User: The target is a DJ-1/PfpI domain-containing protein from Bdelloidea.

Target sequence: MLRTTFRHLSTKTNPSRTVAVVLSGCGVYDGSEIHEASACLVHLSRHNASVQIFAPDIAQKHVINHLTGEPMPETRNVLAESARIARGGQNISSLDKLQVNQFQAIILPGGFGAAKNLSTFAFDGEKMTVNEQLEKVLKDFYRSGKPIGMCCISPVIAAKLIPGAQLTLGKMKNLSDNEAKNVFPYSGAVMSARQMGADTKECDVNEVCVDKQHRLVTTPAFMKNAAFHEIFDGIGLMIEKVVQMIEQK

Starting minibinder: SRMAEMIAELEELEQAADTLPLSTLLWIKVFYRMRLEGAKDSEEKDRAERIYRAARDIAREKIRAQ

Modelled complex:
């Protein structure tokens, strides 16, 4: 009789945290950075999140020999390569199928795929454009007040799309700072982000930048040439902050 | 200035070449090849090309030494 009406009382969701992860291929030089993507997935799993993985169904901009850094003549598909990280095609969908109302947060790990496949940052710097479907998705997350997490080079996309976003891309080079000179190889990304209107903050790999107004959490990850466990732990802090934001409304 | 930052970046790479790990050199090589491909004026093109070639050549030497 009224036992079916008690379904509304069970809408207390535990542990349902629905998070989208957007990949850009498989490999640091031509796709998503594998360790960053893996760290995002592991930490989301530790937070009992329901994760769906997406990537654009597009031709990969370049295929790079990771032993040499040289381009290869072969062609690949970004979605097909991203499926390697997702553990098969049943666990990943084309980005054009991402419906923002089904998710509470979105995460973009880094890798040059963010600058080549998801955007044109690698070619155009501050004059970059963003993949049309991703631009639509990210603007909907931002406008809905849903948290966004980004690491490594990926925050340049937020710099372009979110006016005045507070974010990190690591530290600027400093001639007297041997650590920055040897371990943060591209401080030009910080300058490009500032030119696009971002409020950049300097963070090490064990820190995050939290933009509470825009609900954006960023961390340097492999913008610094650091140990794998340091990168893994820093991404863990980013994921923790994003999950906390899901619950803070 | 932007010009001063470009000169410092090139000088840092050339001076630090033996101490930079191969992974860092490949990161620089891959990135600046793309900036060279996208360059819009001759100054930007020349800067990107010099950095790319320096990183490429140093990385090649490190690969040969393996």
């Amino acid at each position: 009789m009224l036992r079916t009406t008690f379904r509304h009382l069970s809408t207390k969701t535990n542990p349902s945290r629905t998070v989208a992860v957007v990949l850009s291929g498989c490999g640091v030089y031509d796709g998503s950075e594998i360790h960053e993507a893996s760290a995002c997935l592991v930490h989301l799993s530790r937070h009992n999140a329901s994760v769906q993985i997406f990537a654009p169904d597009i031709a990969q901009k370049h295929v790079i020999n990771h032993l040499t850094g040289e381009p290869m003549p072969e062609t690949r598909n970004v979605l097909a390569e991203s499926a390697r990280i997702a553990r098969g095609g049943q666990n990943i969908s084309s980005l054009d199928k991402l419906q923002v109302n089904q998710f509470q947060a979105i995460i973009l790990p880094g890798g040059f795929g963010a600058a080549k496949n998801l955007s044109t940052f690698a070619f155009d710097g501050e004059k970059m454009t963003v993949n049309e479907q991703l631009e639509k998705v990210l603007k909907d997350f931002y406008r809905s007040g849903k948290p966004i997490g980004m690491c490594c080079i990926s925050p340049v996309i937020a710099a372009k799309l979110i006016p005045g976003a507070q974010l990190t891309l690591g530290k600027m080079k400093n001639l007297s700072d041997n650590e920055a000179k040897n371990v943060f190889p591209y401080s030009g990304a910080v300058m490009s982000a500032r030119q696009m209107g971002a409020d950049t903050k300097e963070c090490d790999v064990n820190e995050v930048c939290v933009d509470k107004q825009h609900r954006l959490v960023t961390t340097p990850a492999f913008m610094k040439n650091a140990a794998f466990h340091e990168i893994f732990d820093g991404i863990g802090l980013m994921i923790e902050k994003v999950v906390q934001m899901i619950e803070q409304k | 200035s932007r010009m001063a930052e470009m000169i410092a970046e090139l000088e840092e790479l050339e001076q630090a070449a033996d101490t930079l790990p191969l992974s860092t050199l490949l990161w620089i090589k891959v990135f600046y090849r793309m900036r060279l491909e996208g360059a819009k004026d001759s100054e930007e093109k020349d800067r990107a090309e010099r950095i790319y070639r320096a990183a490429r050549d140093i990385a090649r030497e490190k690969i040969r030494a393996q």

Nothing here is measured: the structures and the effects on binding are all computed predictions. In the first round, what does the binder swap L26V do?

Reply: L26V is predicted to weaken binding. L26, on the binder's second helix, rests against the target's Y29 and T68, and with valine there the binder cannot be placed with confidence. Valine is shorter and less suited to a helix, so lost reach or a less stable helix may be responsible. The starting sequence remains the working design.

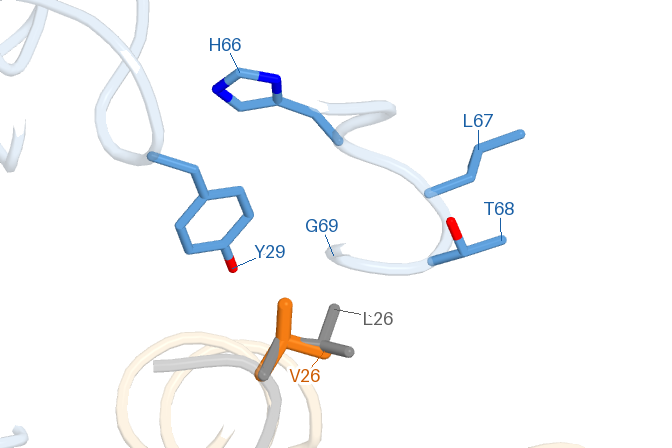
Binder swap L26V beside target Y29, L67 and T68, with the old side chain in gray, the new one in orange and target residues in blue. The close-ups each come from a single predicted structure, whose polar contacts are dashed; the description keeps to bonds found in a majority of the models.

User: What about R60H?

Reply: This swap is predicted to be neutral. R60, on the third helix, only grazes the target's E70, and histidine makes no lasting contact. There seems to be little to lose here, and the working design keeps R60.

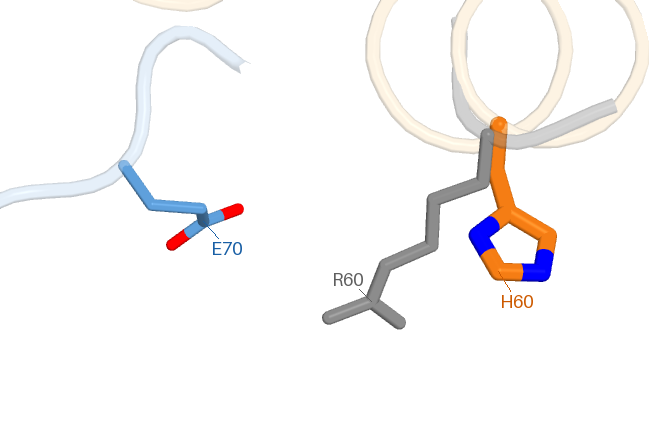
Binder swap R60H, shown with target E70.

User: How does M34A fare?

Reply: It is predicted to strengthen binding greatly. On the second helix, M34 lies against the target's H62, K116, A122 and F123, while alanine touches only A122 and F123. Its neighbors gain, however: binder R35 forms hydrogen bonds to the backbone of target F121 and A122, and binder E37 hydrogen-bonds to target H62, although binder I28 leaves target P185.

A plausible reading is that methionine props the surfaces apart, whereas a methyl group lets the helix settle and brings polar groups within reach. M34A enters the working design.

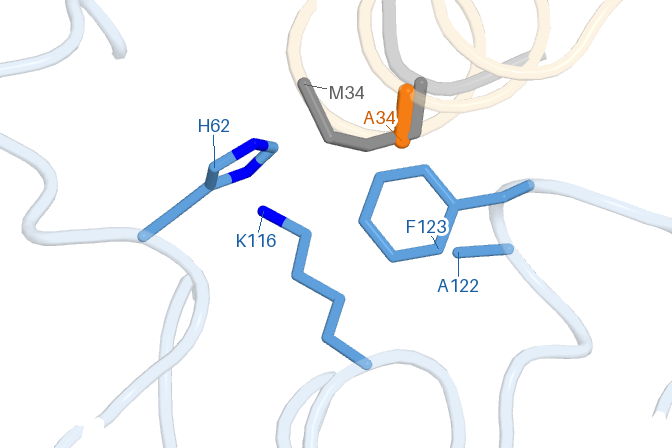
Binder swap M34A among target H62, K116, A122 and F123.

User: With that in place, what happens with W27Y?

Reply: Predicted binding stays about the same. In the working design, W27 on the second helix meets the target's F112 and M223. Tyrosine keeps F112 and trades M223 for F184 and P185, while binder I28 also picks up F184. Either aromatic ring appears able to cover this nonpolar patch, and W27 stays.

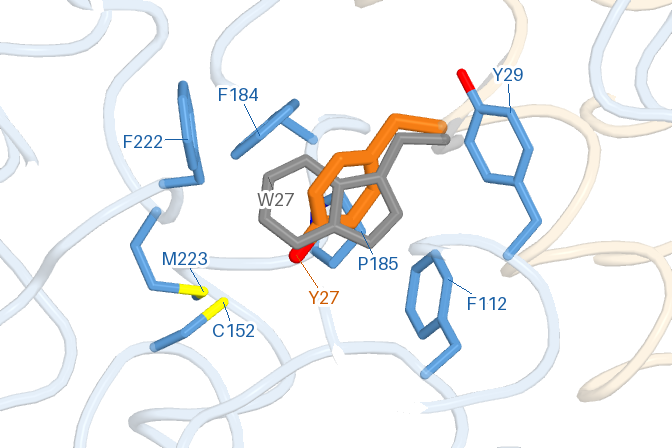
Binder swap W27Y near target F112, F184, P185 and M223.

User: What comes of T24W+A34M+E37L?

Reply: The combination is predicted to be strongly deleterious. All three positions lie on the second helix, where T24 touches target P185, A34 fits against A122 and F123, and E37 hydrogen-bonds to H62 while leaning on F123. The variant has no reliable modelled placement, so its contacts are unknown.

Restoring methionine may undo the close fit, but tryptophan also adds bulk, and leucine cannot make glutamate's hydrogen bond. The blame cannot be divided among them, and none is kept.

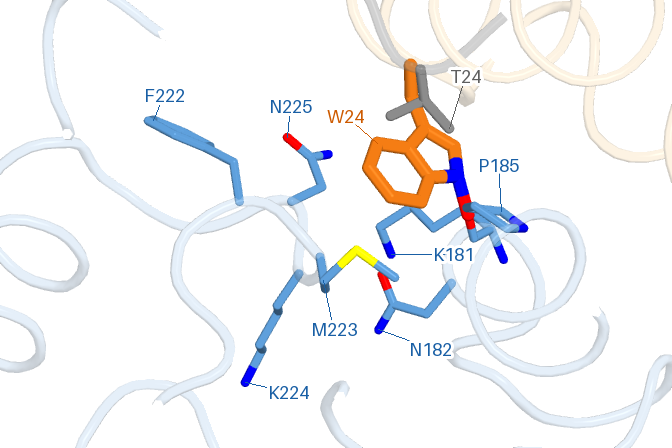
Binder swap T24W with target K181, N182, P185 and N225.

User: And E9L, on the first helix?

Reply: No real change in binding is predicted. E9 has no persistent partner in the working design, and leucine merely brushes the target's K173. Although E9 forms a salt bridge with K173 in the starting model, its charge appears dispensable here. The swap is not carried forward.

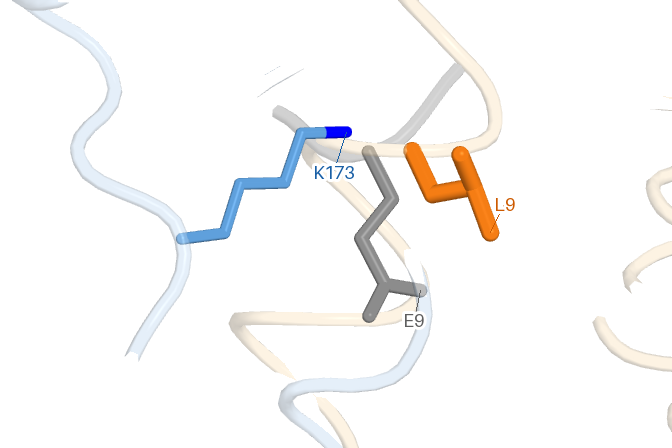
Binder swap E9L next to target K173.

User: What does S23W do?

Reply: S23W is predicted to be neutral. At the start of the second helix, S23 hydrogen-bonds through its backbone to target Y29. Tryptophan instead lies across the target's P185, K224 and N225, and binder E9 regains its salt bridge with K173. The contacts do not explain why this added surface brings no predicted gain. Serine stays.

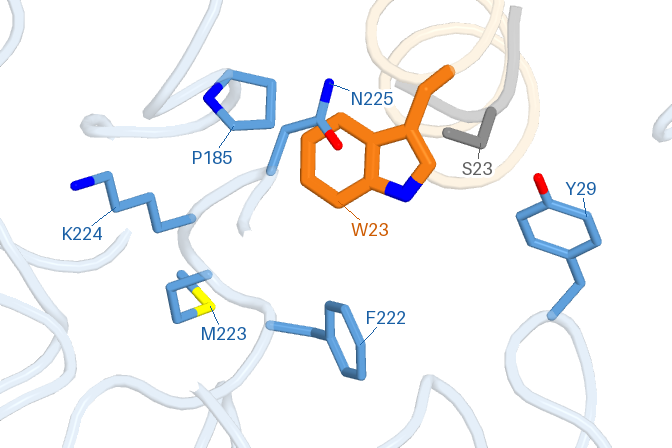
Binder swap S23W alongside target Y29, P185, K224 and N225.

User: How about T19L+L20H+R35S?

Reply: Together they are predicted to weaken binding sharply. Beforehand, T19 on the first helix hydrogen-bonds to target N182, L20 in the following loop skims K181 and N182, and R35 on the second helix bonds to the backbone of F121 and A122. Afterward, no trustworthy arrangement of the complex emerges.

Leucine lacks threonine's hydroxyl and serine lacks arginine's reach, while histidine could unsettle the loop. Any of these might contribute, and the working design is unchanged.

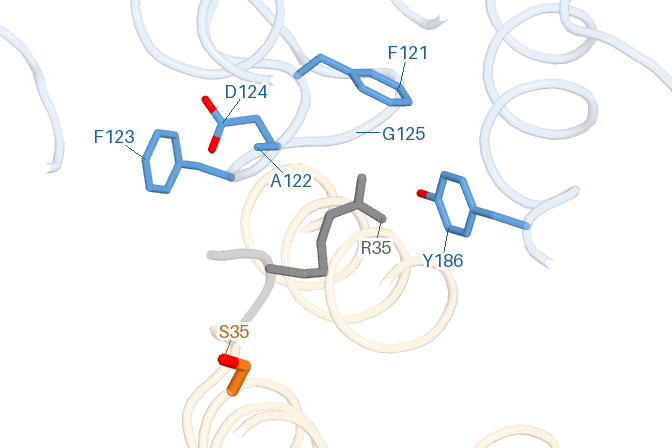
Binder swap R35S near target F121, A122 and Y186, with the variant laid onto the earlier design's pose.

User: What is the effect of A34I alone?

Reply: A large loss of binding is predicted. A34 sits against the target's A122 and F123, and with isoleucine the binder's position becomes uncertain. Isoleucine branches right beside the backbone and probably crowds this spot. Since methionine also fares much worse than alanine, small size seems to matter more here than added hydrophobic surface. A34 is retained.

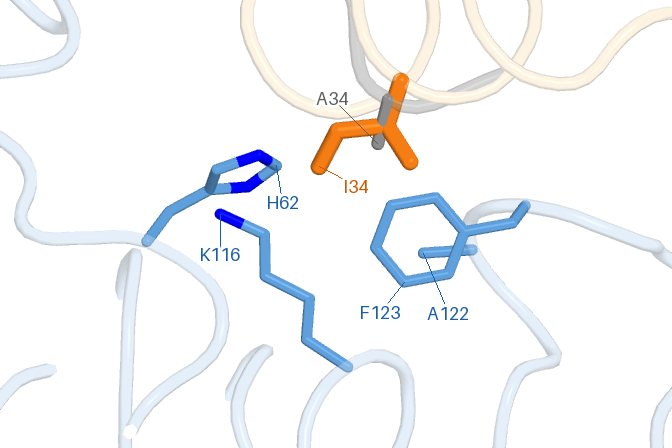
Binder swap A34I facing target H62, K116, A122 and F123.

User: What happens with E9D+L26R+R35G?

Reply: This set is predicted to be highly deleterious. Position 9 has no regular contact with either side chain. R26 keeps leucine's contacts with target Y29 and T68 and adds a hydrogen bond to the backbone of L67. G35 retains the backbone-to-backbone bond with target A122 but loses arginine's side-chain bonds to F121 and A122, and binder R33 comes away from target P71.

Glycine may loosen the helix, and a charge may be costly where leucine used to sit, but this round separates neither effect. All three swaps are dropped.

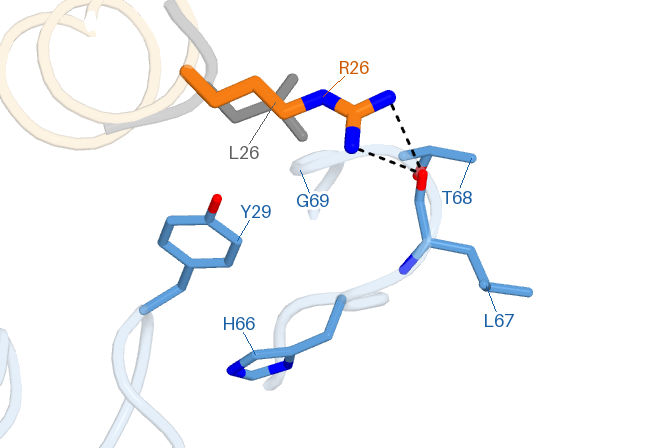
Binder swap L26R beside target Y29, L67 and T68.

User: What about F31K?

Reply: It is predicted to leave binding essentially unchanged. F31, midway along the second helix, nestles among the target's F112, F121, A122 and Y186. Lysine keeps only F112, perhaps through its hydrocarbon stem. Binder R35 also loses its side-chain bonds to the target backbone, while binder E5 gains a contact with target G188. The contacts do not show why these losses are tolerated. F31 stays.

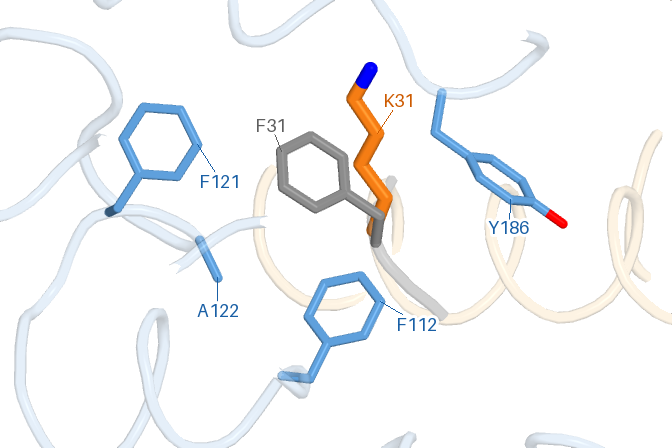
Binder swap F31K among target F112, F121, A122 and Y186.

User: And F31Y at the same position?

Reply: Tyrosine, too, is predicted to be neutral. It holds on to target F112 and F121 but gives up A122 and Y186. Binder R35 again loses its side-chain hydrogen bonds, now resting against A122 instead. These two rounds suggest that those bonds are not essential, so they probably cannot by themselves explain the predicted gain from M34A. The working design keeps phenylalanine.

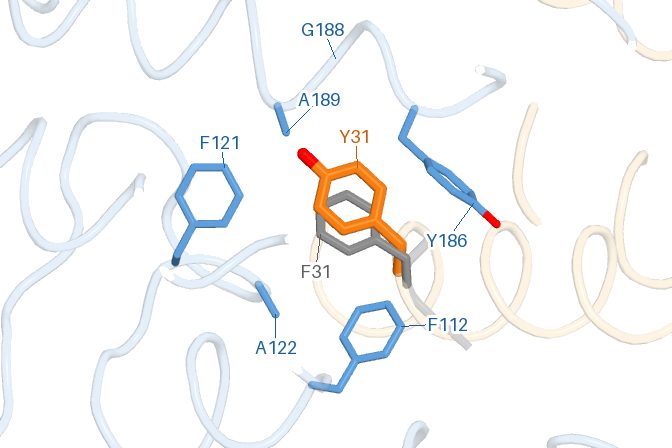
Binder swap F31Y with target F112, F121, A122 and Y186.

User: How does Q15R+F31M+A34M turn out?

Reply: The trio is predicted to weaken binding substantially. Q15, on the first helix, has no stable contact, and arginine only just reaches target S176. M31 keeps target F112 and Y186 but loses F121 and A122, and M34 once more spans H62, K116, A122 and F123. The side chain of binder R35 switches from the backbone of F121 and A122 to Y186, as in the starting design, and binder S23 gains a hydrogen bond to target N225.

Earlier rounds make bulk at position 34 the leading suspect, though the other swaps may contribute. None is adopted.

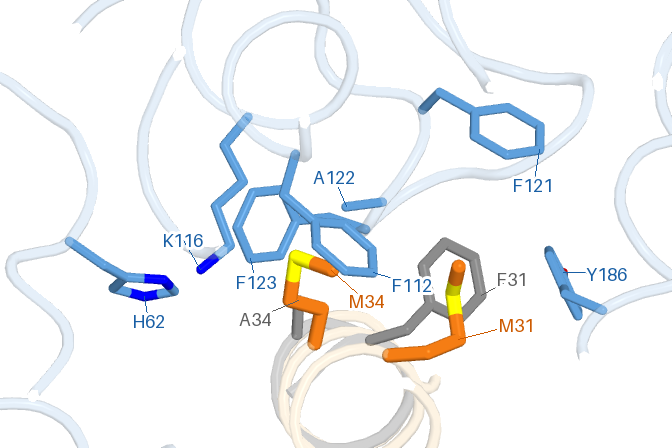
Binder swaps A34M and F31M near target H62, F112, A122, F123 and Y186.

User: What does T24S+K29Q+R33Y do?

Reply: These second-helix swaps are predicted to be beneficial. Position 24 leaves target P185 and, as serine, lightly touches K181 and N182. K29 has a hydrogen bond to the backbone of target T68 and a salt bridge with E70, whereas Q29 lies against G69. R33 also pairs with E70 and touches P71, while Y33 gives up E70, keeps P71 and adds H62. Elsewhere, binder S23 hydrogen-bonds to target N225, and binder R56 comes against E70.

A flat aromatic ring may suit the histidine and proline surface, with the third helix taking over at E70, but no swap is isolated. All three join the working design.

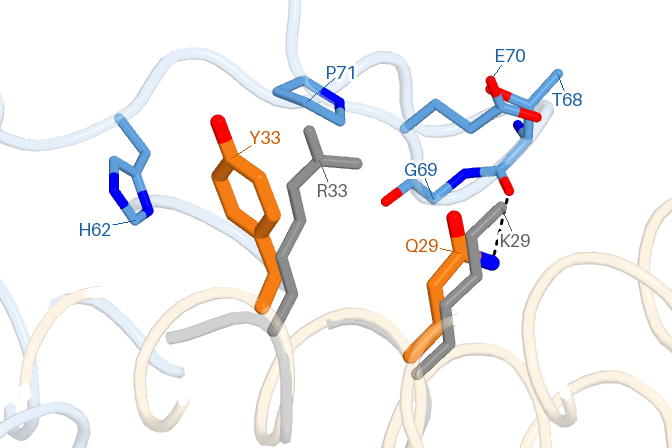
Binder swaps K29Q and R33Y along target H62, T68, G69, E70 and P71.

User: What does W27Y do on this background?

Reply: Once again, it is predicted to be neutral. W27 now contacts only the target's F112. Tyrosine keeps that contact and adds Y186, and binder E12 forms a salt bridge with target K181. The common feature on both backgrounds is a ring against F112, which may be what this position contributes. W27 remains.

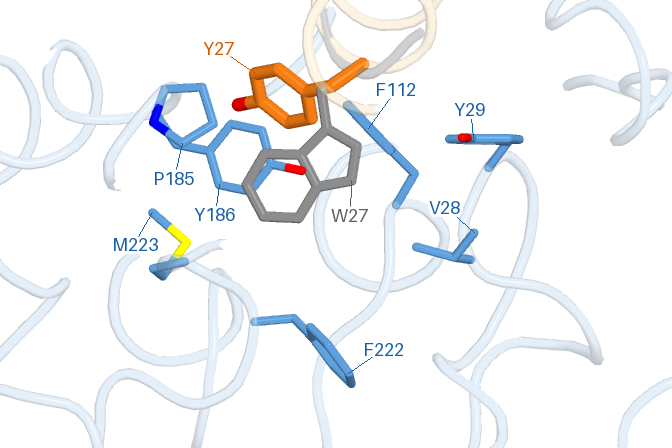
Binder swap W27Y near target Y29, F112, P185 and Y186.

User: And E9F?

Reply: The prediction is for no appreciable change in binding. E9 has no consistent target contact, and phenylalanine makes only a glancing one with target P185. As with leucine, the position seems too peripheral for a hydrophobic side chain to help, so the swap is left out.

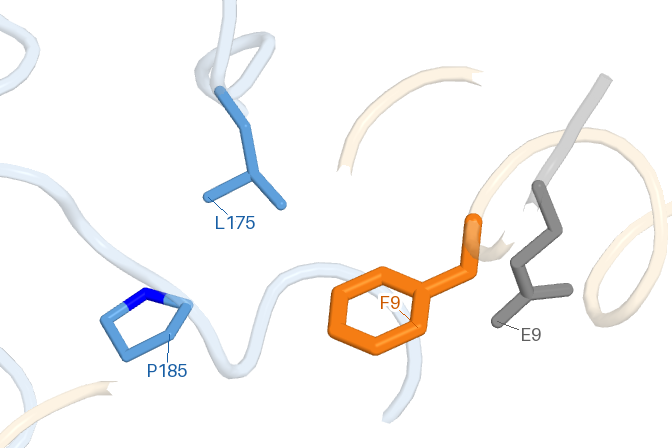
Binder swap E9F with target L175 and P185, the old binder laid onto the new pose.

User: Which design comes out best overall?

Reply: It is the one carrying T24S+K29Q+R33Y+M34A, which is predicted to bind far better than the start and has a confidently modelled interface.

Final sequence: SRMAEMIAELEELEQAADTLPLSSLLWIQVFYYARLEGAKDSEEKDRAERIYRAARDIAREKIRAQ

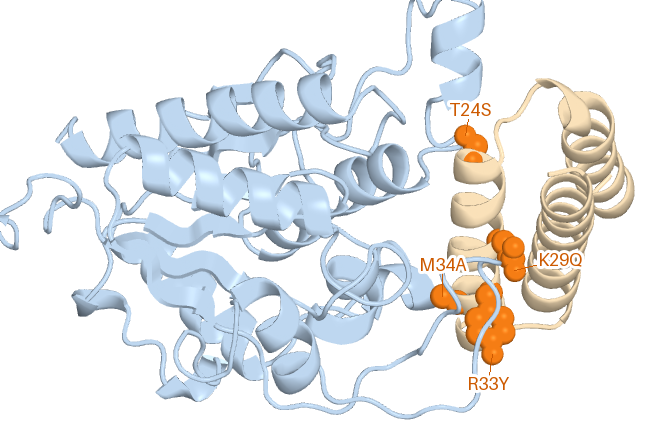
The whole final complex, with the target in pale blue, the binder in pale orange and the side chains that differ from the start as orange spheres.

User: So what does this target want from a binder?

Reply: The predictions favor an interface carried by the second helix, with a small side chain at binder position 34 facing target A122 and F123. That is the clearest lesson, since alanine is predicted to do far better than methionine or isoleucine in single swaps.

They also favor nonpolar cover for target Y29 and F112, supplied by binder L26, W27, V30 and F31. Leucine is preferred to valine at 26, while 27 accepts tyrosine and 31 accepts tyrosine or lysine. Binder S24, Q29 and Y33 are favored as a group, with the ring against target H62 and P71.

Around this core, the model has hydrogen bonds from binder S23 to target N225, R35 to A122 and E37 to H62, plus salt bridges from binder K40 to target D124 and R60 to E70, though their individual worth is unproven. The predictions argue against bulk at 34 and, less certainly, against serine or glycine at 35, which appear only alongside other swaps. Larger hydrophobic side chains at the edges, at 9 or 23, bring no predicted benefit.